The target is a DUF4248 domain-containing protein from Bacteroides.

Target sequence: MNNNEPAAEHYSINGFKYFSELAKEYFPDLANASSASKKMRKRIKADKTLNEQLAAAYYTCQTIDISPEMQLILYRHWGPPHIDLPTNV

Starting minibinder sequence: MSEEERRRLEEEAERRQRRADGRADRLIERLARAGLPERALERLRHIFDDLIGRSVGDDEEEAEEADKLLQAYFELAEEIIEELRRRRNQ

Structure prediction before any mutation:
């Protein structure tokens, strides 16, 4: 069987994270990380409330290293990153 | 702007993205074979992925800036590959 890791242990905020890595976690159905990064920035830009909250934490379109605060803002707005069933990391 | 024009522009951006993704993949593979440490390969891969995505985004100024940085990183990667090969011949 293949349900060997709990989802809660896969999502922790313990420091900076690459934007493209987080984007792949939120959009795992996209073929590559560059597409995931593009989609994530577009979604942030389209959501005025999220964009304003991230900007207050010093996010810009050039931010590559996503701070714990930015990760928490995203988590509160979108929930944890999507996980394709049945496996995840 | 017509729907046809929008679709054509999107297709052009997708082709540019595919070319950039391919070049990044090849450079990462060449750097790995030349002996660049895994930690450095991982960071460079994430930098490439982010800059490629930004270079085909909707904001023209941000996309142009990202493309300039991306090309500079590509050129740096080529230089590092050559240097690593040079060291191996010593």
């Amino acid at each position: 069987m293949n349900n060997n890791e709990p989802a809660a242990e896969h999502y922790s905020i313990n420091g900076f994270k690459y934007f493209s890595e987080l984007a792949k976690e939120y959009f795992p159905d996209l073929a590559n990380a560059s597409s995931a990064s593009k989609k994530m920035r577009k979604r942030i830009k389209a959501d005025k409330t999220l964009n304003e909250q991230l900007a207050a934490a010093y996010y810009t379109c050039q931010t590559i290293d996503i701070s714990p605060e930015m990760q928490l803002i995203l988590y509160r707005h979108w929930g944890p990153p999507h996980i394709d069933l049945p496996t995840n990391v | 702007m017509s729907e046809e024009e929008r679709r054509r522009l999107e297709e052009e951006a997708e082709r540019r993205q595919r070319r950039a993704d391919g070049r990044a993949d090849r450079l990462i593979e060449r750097l790995a074979r030349a002996g660049l440490p895994e930690r450095a390969l991982e960071r460079l891969r994430h930098i490439f992925d982010d800059l490629i995505g930004r270079s085909v985004g909707d904001d023209e100024e941000e996309a142009e800036e990202a493309d300039k940085l991306l090309q500079a990183y590509f050129e740096l990667a080529e230089e590092i590959i050559e240097e690593l090969r040079r060291r191996r011949n010593q």

All structures and effects on binding described here are computed rather than measured, and are best read as plausible guesses.

## Design 1: I52M

The first mutation replaces Ile52, in helix 2 of the binder, with the longer, more flexible methionine. The starting design cannot be placed reliably on the target, so Ile52 has no assignable contacts.

Taken on its own, I52M appears to disfavor binding in the prediction. The variant also lacks a well-defined position, which leaves no contacts to explain the decline. The starting design is retained.

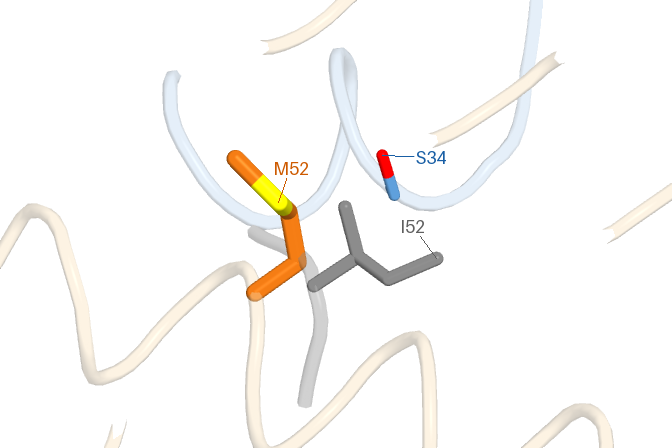
The I52M mutation near target Ser34, with the old side chain in gray, the new one in orange and the target in blue. Each close-up shows one of several predicted models, with close polar atoms joined by dashes; only those that persist from model to model count as bonds in the text.

## Design 2: Q17S/D49K

Binder Gln17, in helix 1, is shortened to serine, while Asp49, in helix 2, becomes lysine and reverses its charge. Again, the partners of the original residues are unknown.

One would expect the Q17S/D49K variant to bind the target more weakly than the starting design. No dependable binding arrangement emerges, and the effects of the two mutations cannot be separated. Neither is kept.

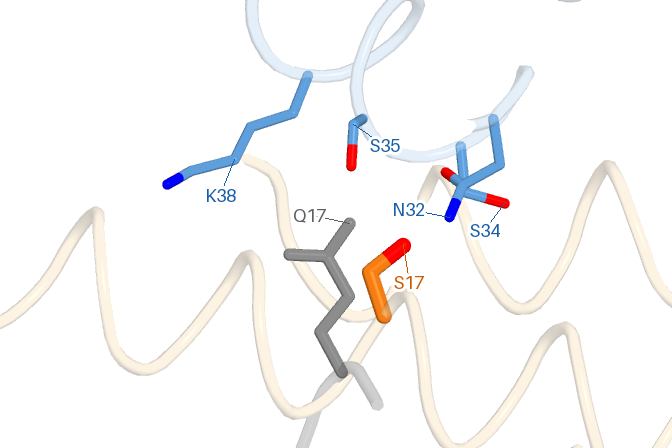
The Q17S mutation with target Asn32, Ser34, Ser35 and Lys38.

## Design 3: R54I

In helix 2 of the binder, the long, positively charged Arg54 gives way to isoleucine, which is compact, nonpolar and branched at its β-carbon. No contacts can be assigned to the arginine.

Under R54I, predicted affinity for the target goes up sharply. The binder now takes a definite position, with Ile54 resting against target Arg41 and Gln62. Although both target residues have polar tips, their hydrocarbon stems offer a surface for nonpolar packing. Isoleucine probably fits this surface closely, whereas arginine would bring extra length and a like charge to target Arg41. The R54I variant becomes the best design so far.

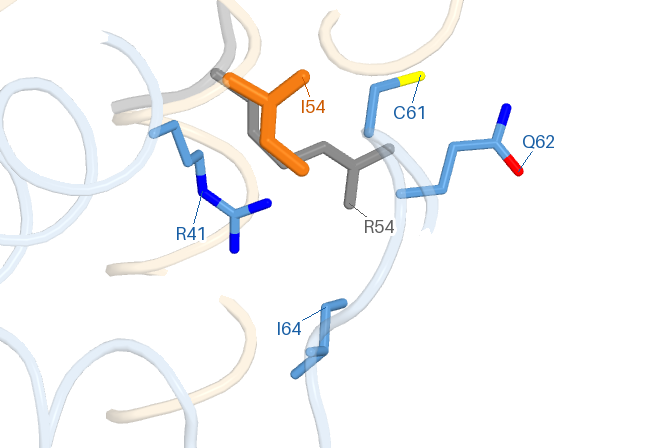
The R54I mutation with target Arg41, Cys61, Gln62 and Ile64.

## Design 4: G53A/I54R

Binder Gly53, which only grazes target Ser34, Ser37 and Lys38, gains a methyl group. Its neighbor Ile54, which lies against target Arg41 and Gln62, reverts to arginine.

Taken together, these mutations appear to strongly disfavor binding in the model. The binder no longer has a reliable placement. The return of arginine is the likely cause, since it undoes the gain of Design 3, although this pair alone cannot exclude a role for the alanine. Both mutations are discarded.

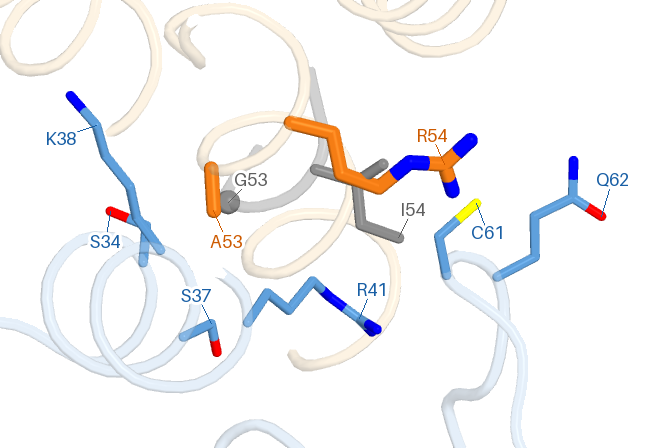
The G53A/I54R mutations with target Ser34, Ser37, Lys38, Arg41, Cys61 and Gln62.

## Design 5: E42H/L69R

Binder Glu42, in helix 2, makes only marginal contact with target Tyr18 and is changed to histidine. Binder Leu69, in helix 3, has no consistent partner on the target and is changed to arginine.

One would expect the E42H/L69R variant, compared with the best design so far, to bind the target more tightly. His42 packs against target Tyr18, and Arg69 forms a hydrogen bond to target Gln62. Other contacts with that glutamine shift as well: binder Glu62 gains a backbone hydrogen bond to it, while binder Glu65 exchanges a hydrogen bond for a packing contact.

A histidine ring plausibly suits the aromatic tyrosine better than a carboxylate does, and arginine has the reach and hydrogen bond donors that leucine lacks. Either mutation, or both, may account for the gain. Both are carried forward with R54I.

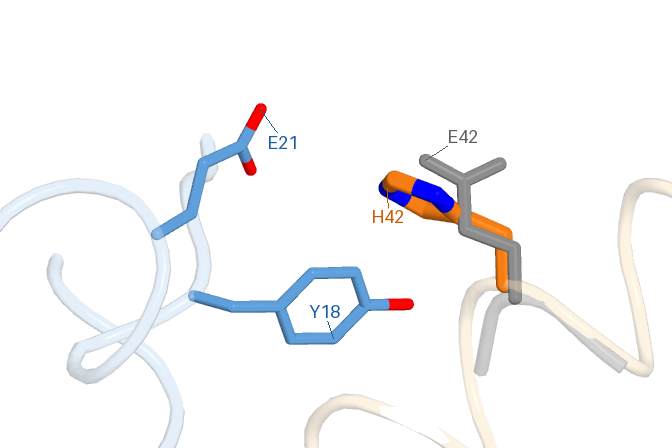
The E42H mutation with target Tyr18 and Glu21.

## Design 6: Q17H

Binder Gln17 forms hydrogen bonds to Ser34 and Ser35, adjacent residues in a target helix. Here it is replaced by histidine.

Under Q17H, computed affinity holds roughly steady. His17 keeps the hydrogen bond to target Ser34 and packs against Ser35. Like the glutamine amide, the histidine ring can donate and accept hydrogen bonds, and its packing may offset the bond that is lost. With no clear advantage, the mutation is not adopted.

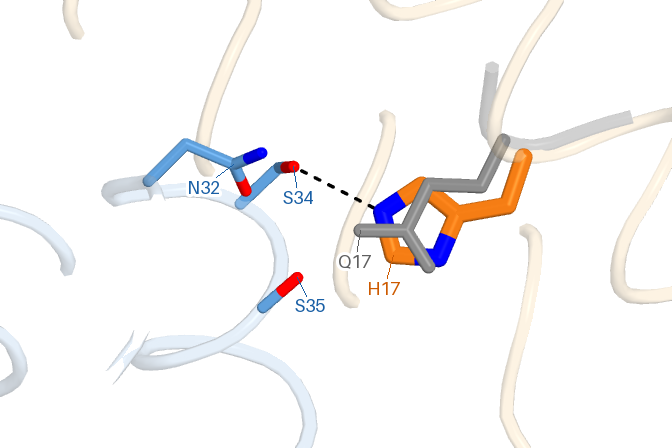
The Q17H mutation with target Asn32, Ser34 and Ser35.

## Design 7: Q17H/E64A

The same replacement of binder Gln17, the partner of target Ser34 and Ser35, is now paired with alanine in place of binder Glu64. This helix 3 residue makes no lasting contact with the target.

As a pair, Q17H/E64A appears to be binding-neutral in the prediction. His17 again bonds to target Ser34 and leans on Ser35, while Ala64 is no more engaged than the glutamate was. The charge at binder position 64 therefore seems to matter little. The best design so far is unchanged.

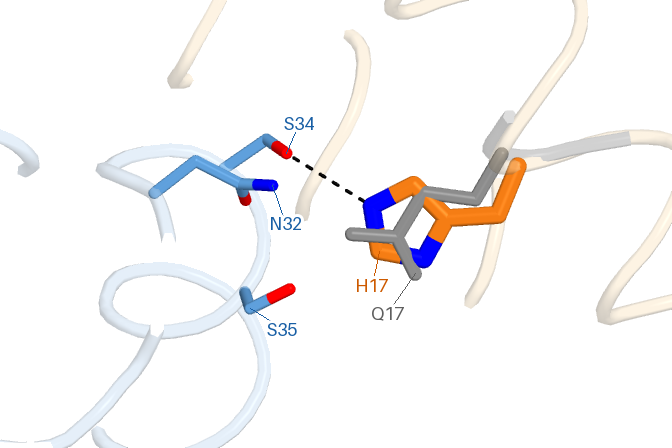
The Q17H mutation of this pair, beside target Asn32, Ser34 and Ser35.

## Design 8: G53A

Binder Gly53, in glancing contact with target Ser34, Ser37 and Lys38, again becomes alanine, this time with Ile54 left in place.

One would expect the G53A variant to bind about as tightly as the best design so far. The new methyl group meets target Ser37 and Lys38, but the salt bridge between binder Asp58, in a loop, and target Lys42 disappears. The gain and loss may cancel. Because alanine is tolerated here, I54R is all the more likely to explain Design 4. Gly53 is retained.

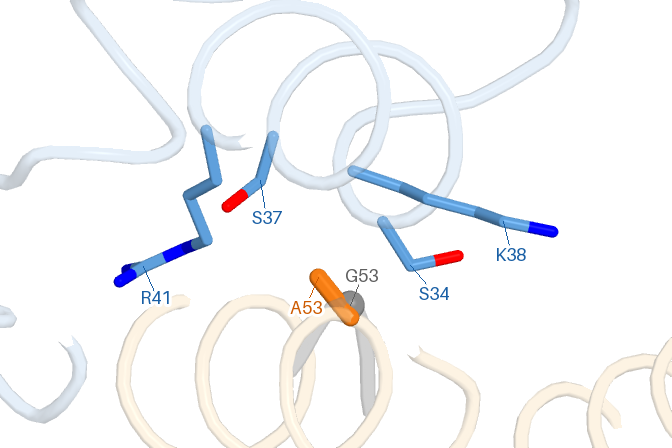
The G53A mutation with target Ser34, Ser37, Lys38 and Arg41.

## Design 9: D49A/G53A

Alanine now replaces both binder Asp49, which lies against target Ala33 and Ser34, and binder Gly53, which brushes the same target helix.

Under D49A/G53A, modelled affinity stays about level. Ala49 preserves the contacts of the aspartate, suggesting that they do not require a carboxylate, and Ala53 touches target Ser34, Ser37 and Lys38. Binder His42 gains a hydrogen bond to target Glu21, and binder His46 gains backbone-mediated bonds with target Ser20 and Glu21. The bridge from binder Asp58 to target Lys42 is again lost. Additional hydrogen bonds need not give a net benefit, partly because polar groups must give up water to form them. Neither mutation is kept.

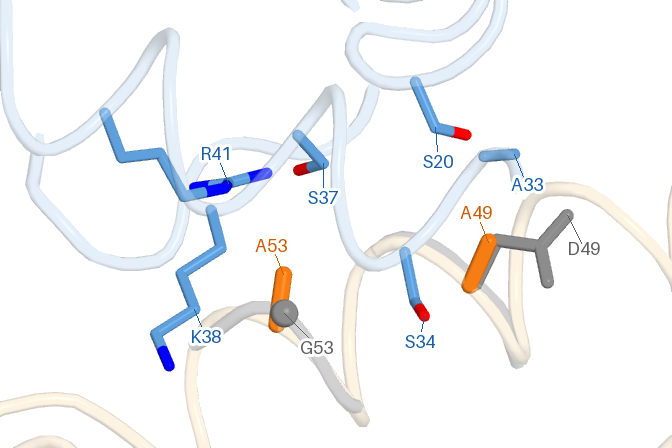
The D49A/G53A mutations with target Ser20, Ala33, Ser34, Ser37, Lys38 and Arg41.

## Design 10: Q17H/F48L

Histidine once more replaces binder Gln17, which bonds to target Ser34 and Ser35. In addition, leucine replaces binder Phe48, a helix 2 residue with no persistent target contact.

Taken together, the two mutations are predicted to be about neutral for binding. His17 behaves as before, Leu48 makes no regular contact, and binder His46 gains a backbone hydrogen bond to target Ser20. The interface apparently does not depend on an aromatic ring at binder position 48. This variant is also set aside.

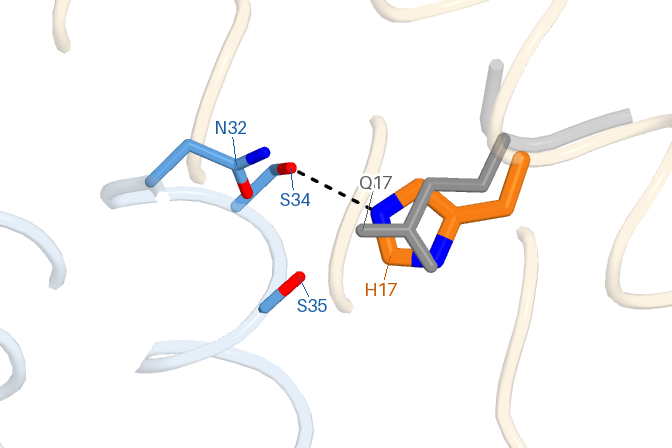
The Q17H mutation of this design, near target Asn32, Ser34 and Ser35.

## Design 11: I52L

Binder Ile52 sits against target Ser34. Changing it to leucine preserves its volume but moves the branch one carbon farther from the backbone.

One would expect the I52L variant, compared with the best design so far, to bind more weakly. Leu52 still touches target Ser34, so the contacts alone do not explain the result. Methionine was also unfavorable here in the starting design, which hints that the β-branched shape matters. Ile52 stays.

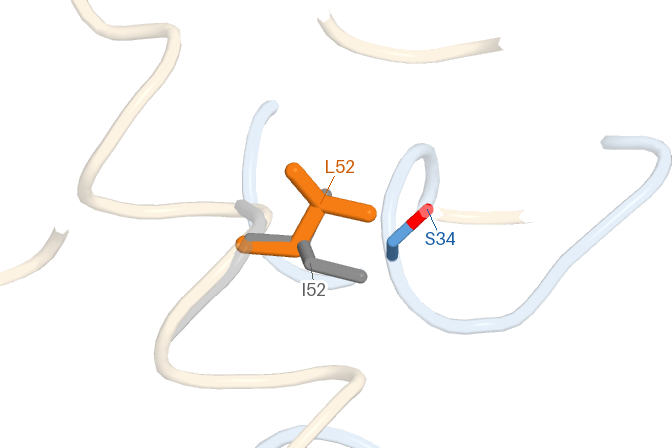
The I52L mutation with target Ser34.

## Design 12: D50W

Binder Asp50, in helix 2, is replaced by tryptophan. The aspartate nestles against target Phe19, Ser20 and Ile64. It also forms hydrogen bonds to target Ser37 and to the side chain and backbone of Ser20, along with a salt bridge to target Arg41.

Under D50W, predicted affinity goes down steeply, and the binder loses its defined position on the target. A small carboxylate is well matched to this cluster of hydrogen bond donors beside a positive charge. The bulky, neutral indole cannot reproduce those interactions and probably does not fit. Asp50 is retained.

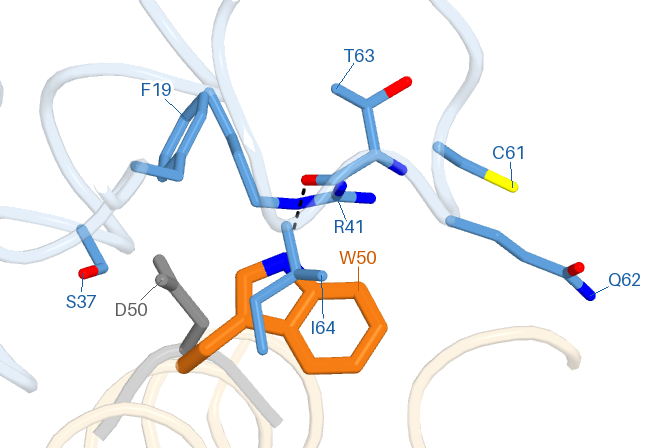
The D50W mutation with target Phe19, Ser37, Arg41 and Cys61 through Ile64.

## Design 13: D21G/I54R

Binder Asp21, in helix 1, forms hydrogen bonds to target Asn32 and Ser34 and is changed to glycine. Binder Ile54, against target Arg41 and Gln62, is changed to arginine.

In combination, D21G/I54R appears to disfavor binding greatly in the model, and no trustworthy complex is obtained. Glycine removes a hydrogen-bonding side chain and tends to destabilize helices. However, Arg54 could account for the loss by itself, so the cost of D21G remains unknown. Both mutations are dropped.

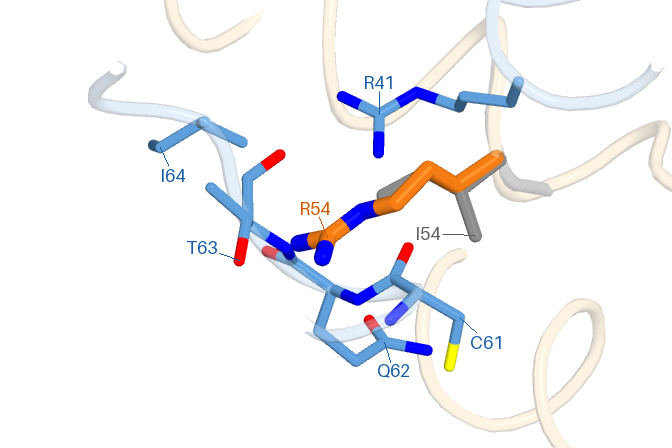
The I54R mutation, with the variant laid onto the earlier design's pose, beside target Arg41 and Cys61 through Ile64.

## Design 14: I54W

Tryptophan now replaces binder Ile54, presenting a much larger hydrophobic group where isoleucine meets target Arg41 and Gln62.

One would expect the I54W variant to bind far more weakly than the best design so far. Trp54 keeps both partners and also reaches target Cys61. Binder Arg43 gains a hydrogen bond to target Tyr18, and binder Asp59 a salt bridge to target Lys45. Against this, binder Asp58 loses its bridge to target Lys42, and target Gln62 loses both the backbone hydrogen bond from binder Glu62 and the packing from binder Glu65. The large ring probably displaces the neighboring loop and helix 3 relative to the target. Ile54 is kept.

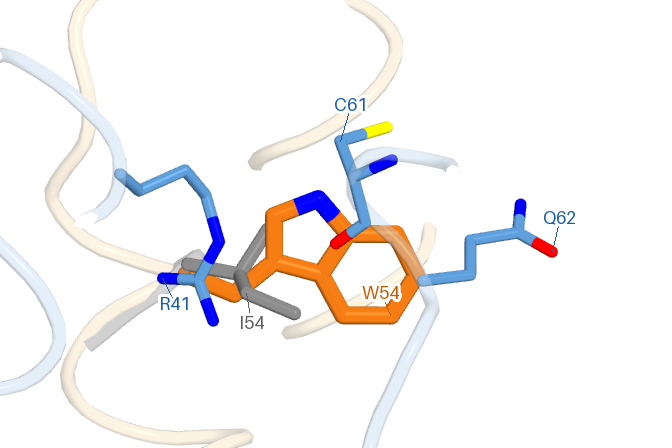
The I54W mutation with target Arg41, Cys61 and Gln62.

## Design 15: R43L/I54L

Two residues in binder helix 2 become leucine: Arg43, which lies against target Tyr18, and Ile54, which contacts target Arg41 and Gln62.

Under R43L/I54L, computed affinity falls by a wide margin. Leu43 still touches target Tyr18, while Leu54 keeps target Arg41 but trades Gln62 for Cys61. Binder Asp50, though not mutated, loses its packing and hydrogen bonds with target Ser20. A shift in the seating of helix 2 may thus disturb the aspartate's network, but the effect cannot be assigned to either mutation alone. Neither is carried forward.

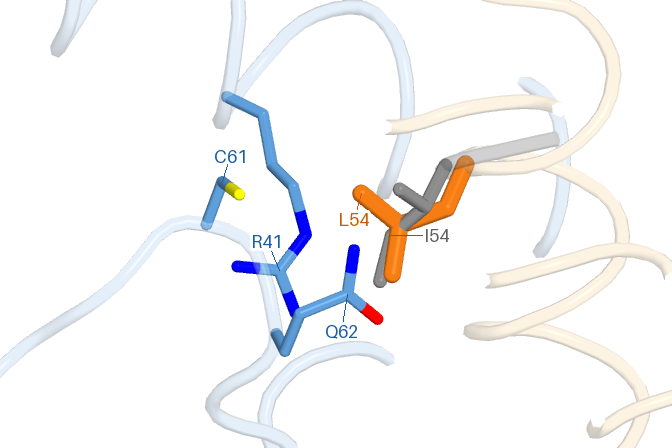
The I54L mutation with target Arg41, Cys61 and Gln62.

## Design 16: H46W

Binder His46, in helix 2, rests against target Tyr18 and Glu21 and forms a hydrogen bond to Ser20. It is enlarged to tryptophan.

Taken on its own, H46W appears to be binding-neutral in the prediction. Trp46 spreads over target Tyr18, Ser20, Glu21 and Ala33 and makes a backbone hydrogen bond to Ser20. Binder Ile47 gains contact with target Tyr18, while binder Asp50 and Arg69 bond to the backbones of target Phe19 and Gln62, respectively. The bridge from binder Asp58 to target Lys42 is lost, perhaps offsetting these gains. This site seems to have room for a large ring without rewarding it, and His46 is retained.

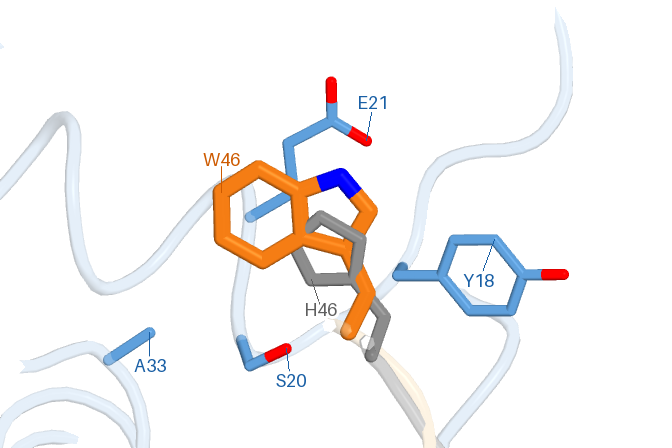
The H46W mutation with target Tyr18, Ser20, Glu21 and Ala33.

## What the target asks of a binder

The best design overall is Design 5, which carries E42H/R54I/L69R. It is predicted to bind far better than the starting design, and its interface is modelled with confidence.

Final sequence: MSEEERRRLEEEAERRQRRADGRADRLIERLARAGLPERALHRLRHIFDDLIGISVGDDEEEAEEADKRLQAYFELAEEIIEELRRRRNQ

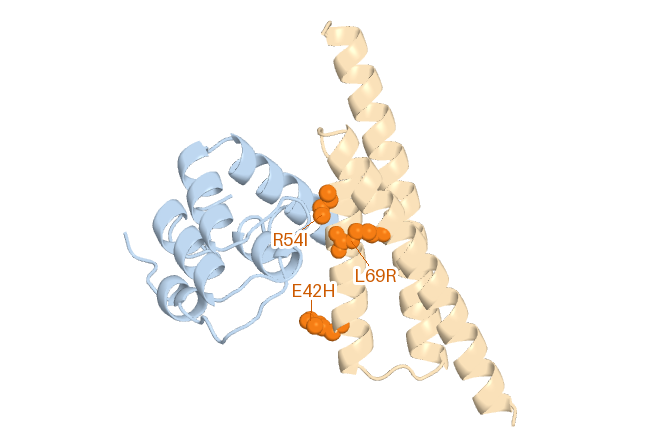
The whole final complex, with the target in pale blue, the binder in pale orange and the side chains that differ from the start as orange spheres.

The predictions favor an interface built around binder helix 2, with the clearest requirements at positions 50 and 54. Position 50 calls for a small acidic side chain that can engage target Ser20, Ser37 and Arg41. Position 54 does best with isoleucine against target Arg41 and Gln62, and isoleucine is also preferred at position 52, beside target Ser34.

Around this center, the predictions favor binder His42 and Arg69 as a pair, placing a ring against target Tyr18 and a long hydrogen bond donor at target Gln62. Polar residues at binder positions 17 and 21 serve target Asn32, Ser34 and Ser35, while binder Asp58 and Glu62 complement target Lys42 and Lys45, although the individual value of these contacts is not established. Binder positions 17, 46, 48, 49, 53 and 64 tolerate some change without clear benefit.

The changes to avoid in the binder, according to the predictions, are tryptophan at 50, arginine or tryptophan at 54, leucine or methionine at 52, and leucines at 43 and 54 together. At the center of this interface, matching shape and charge appears to matter more than adding contacts.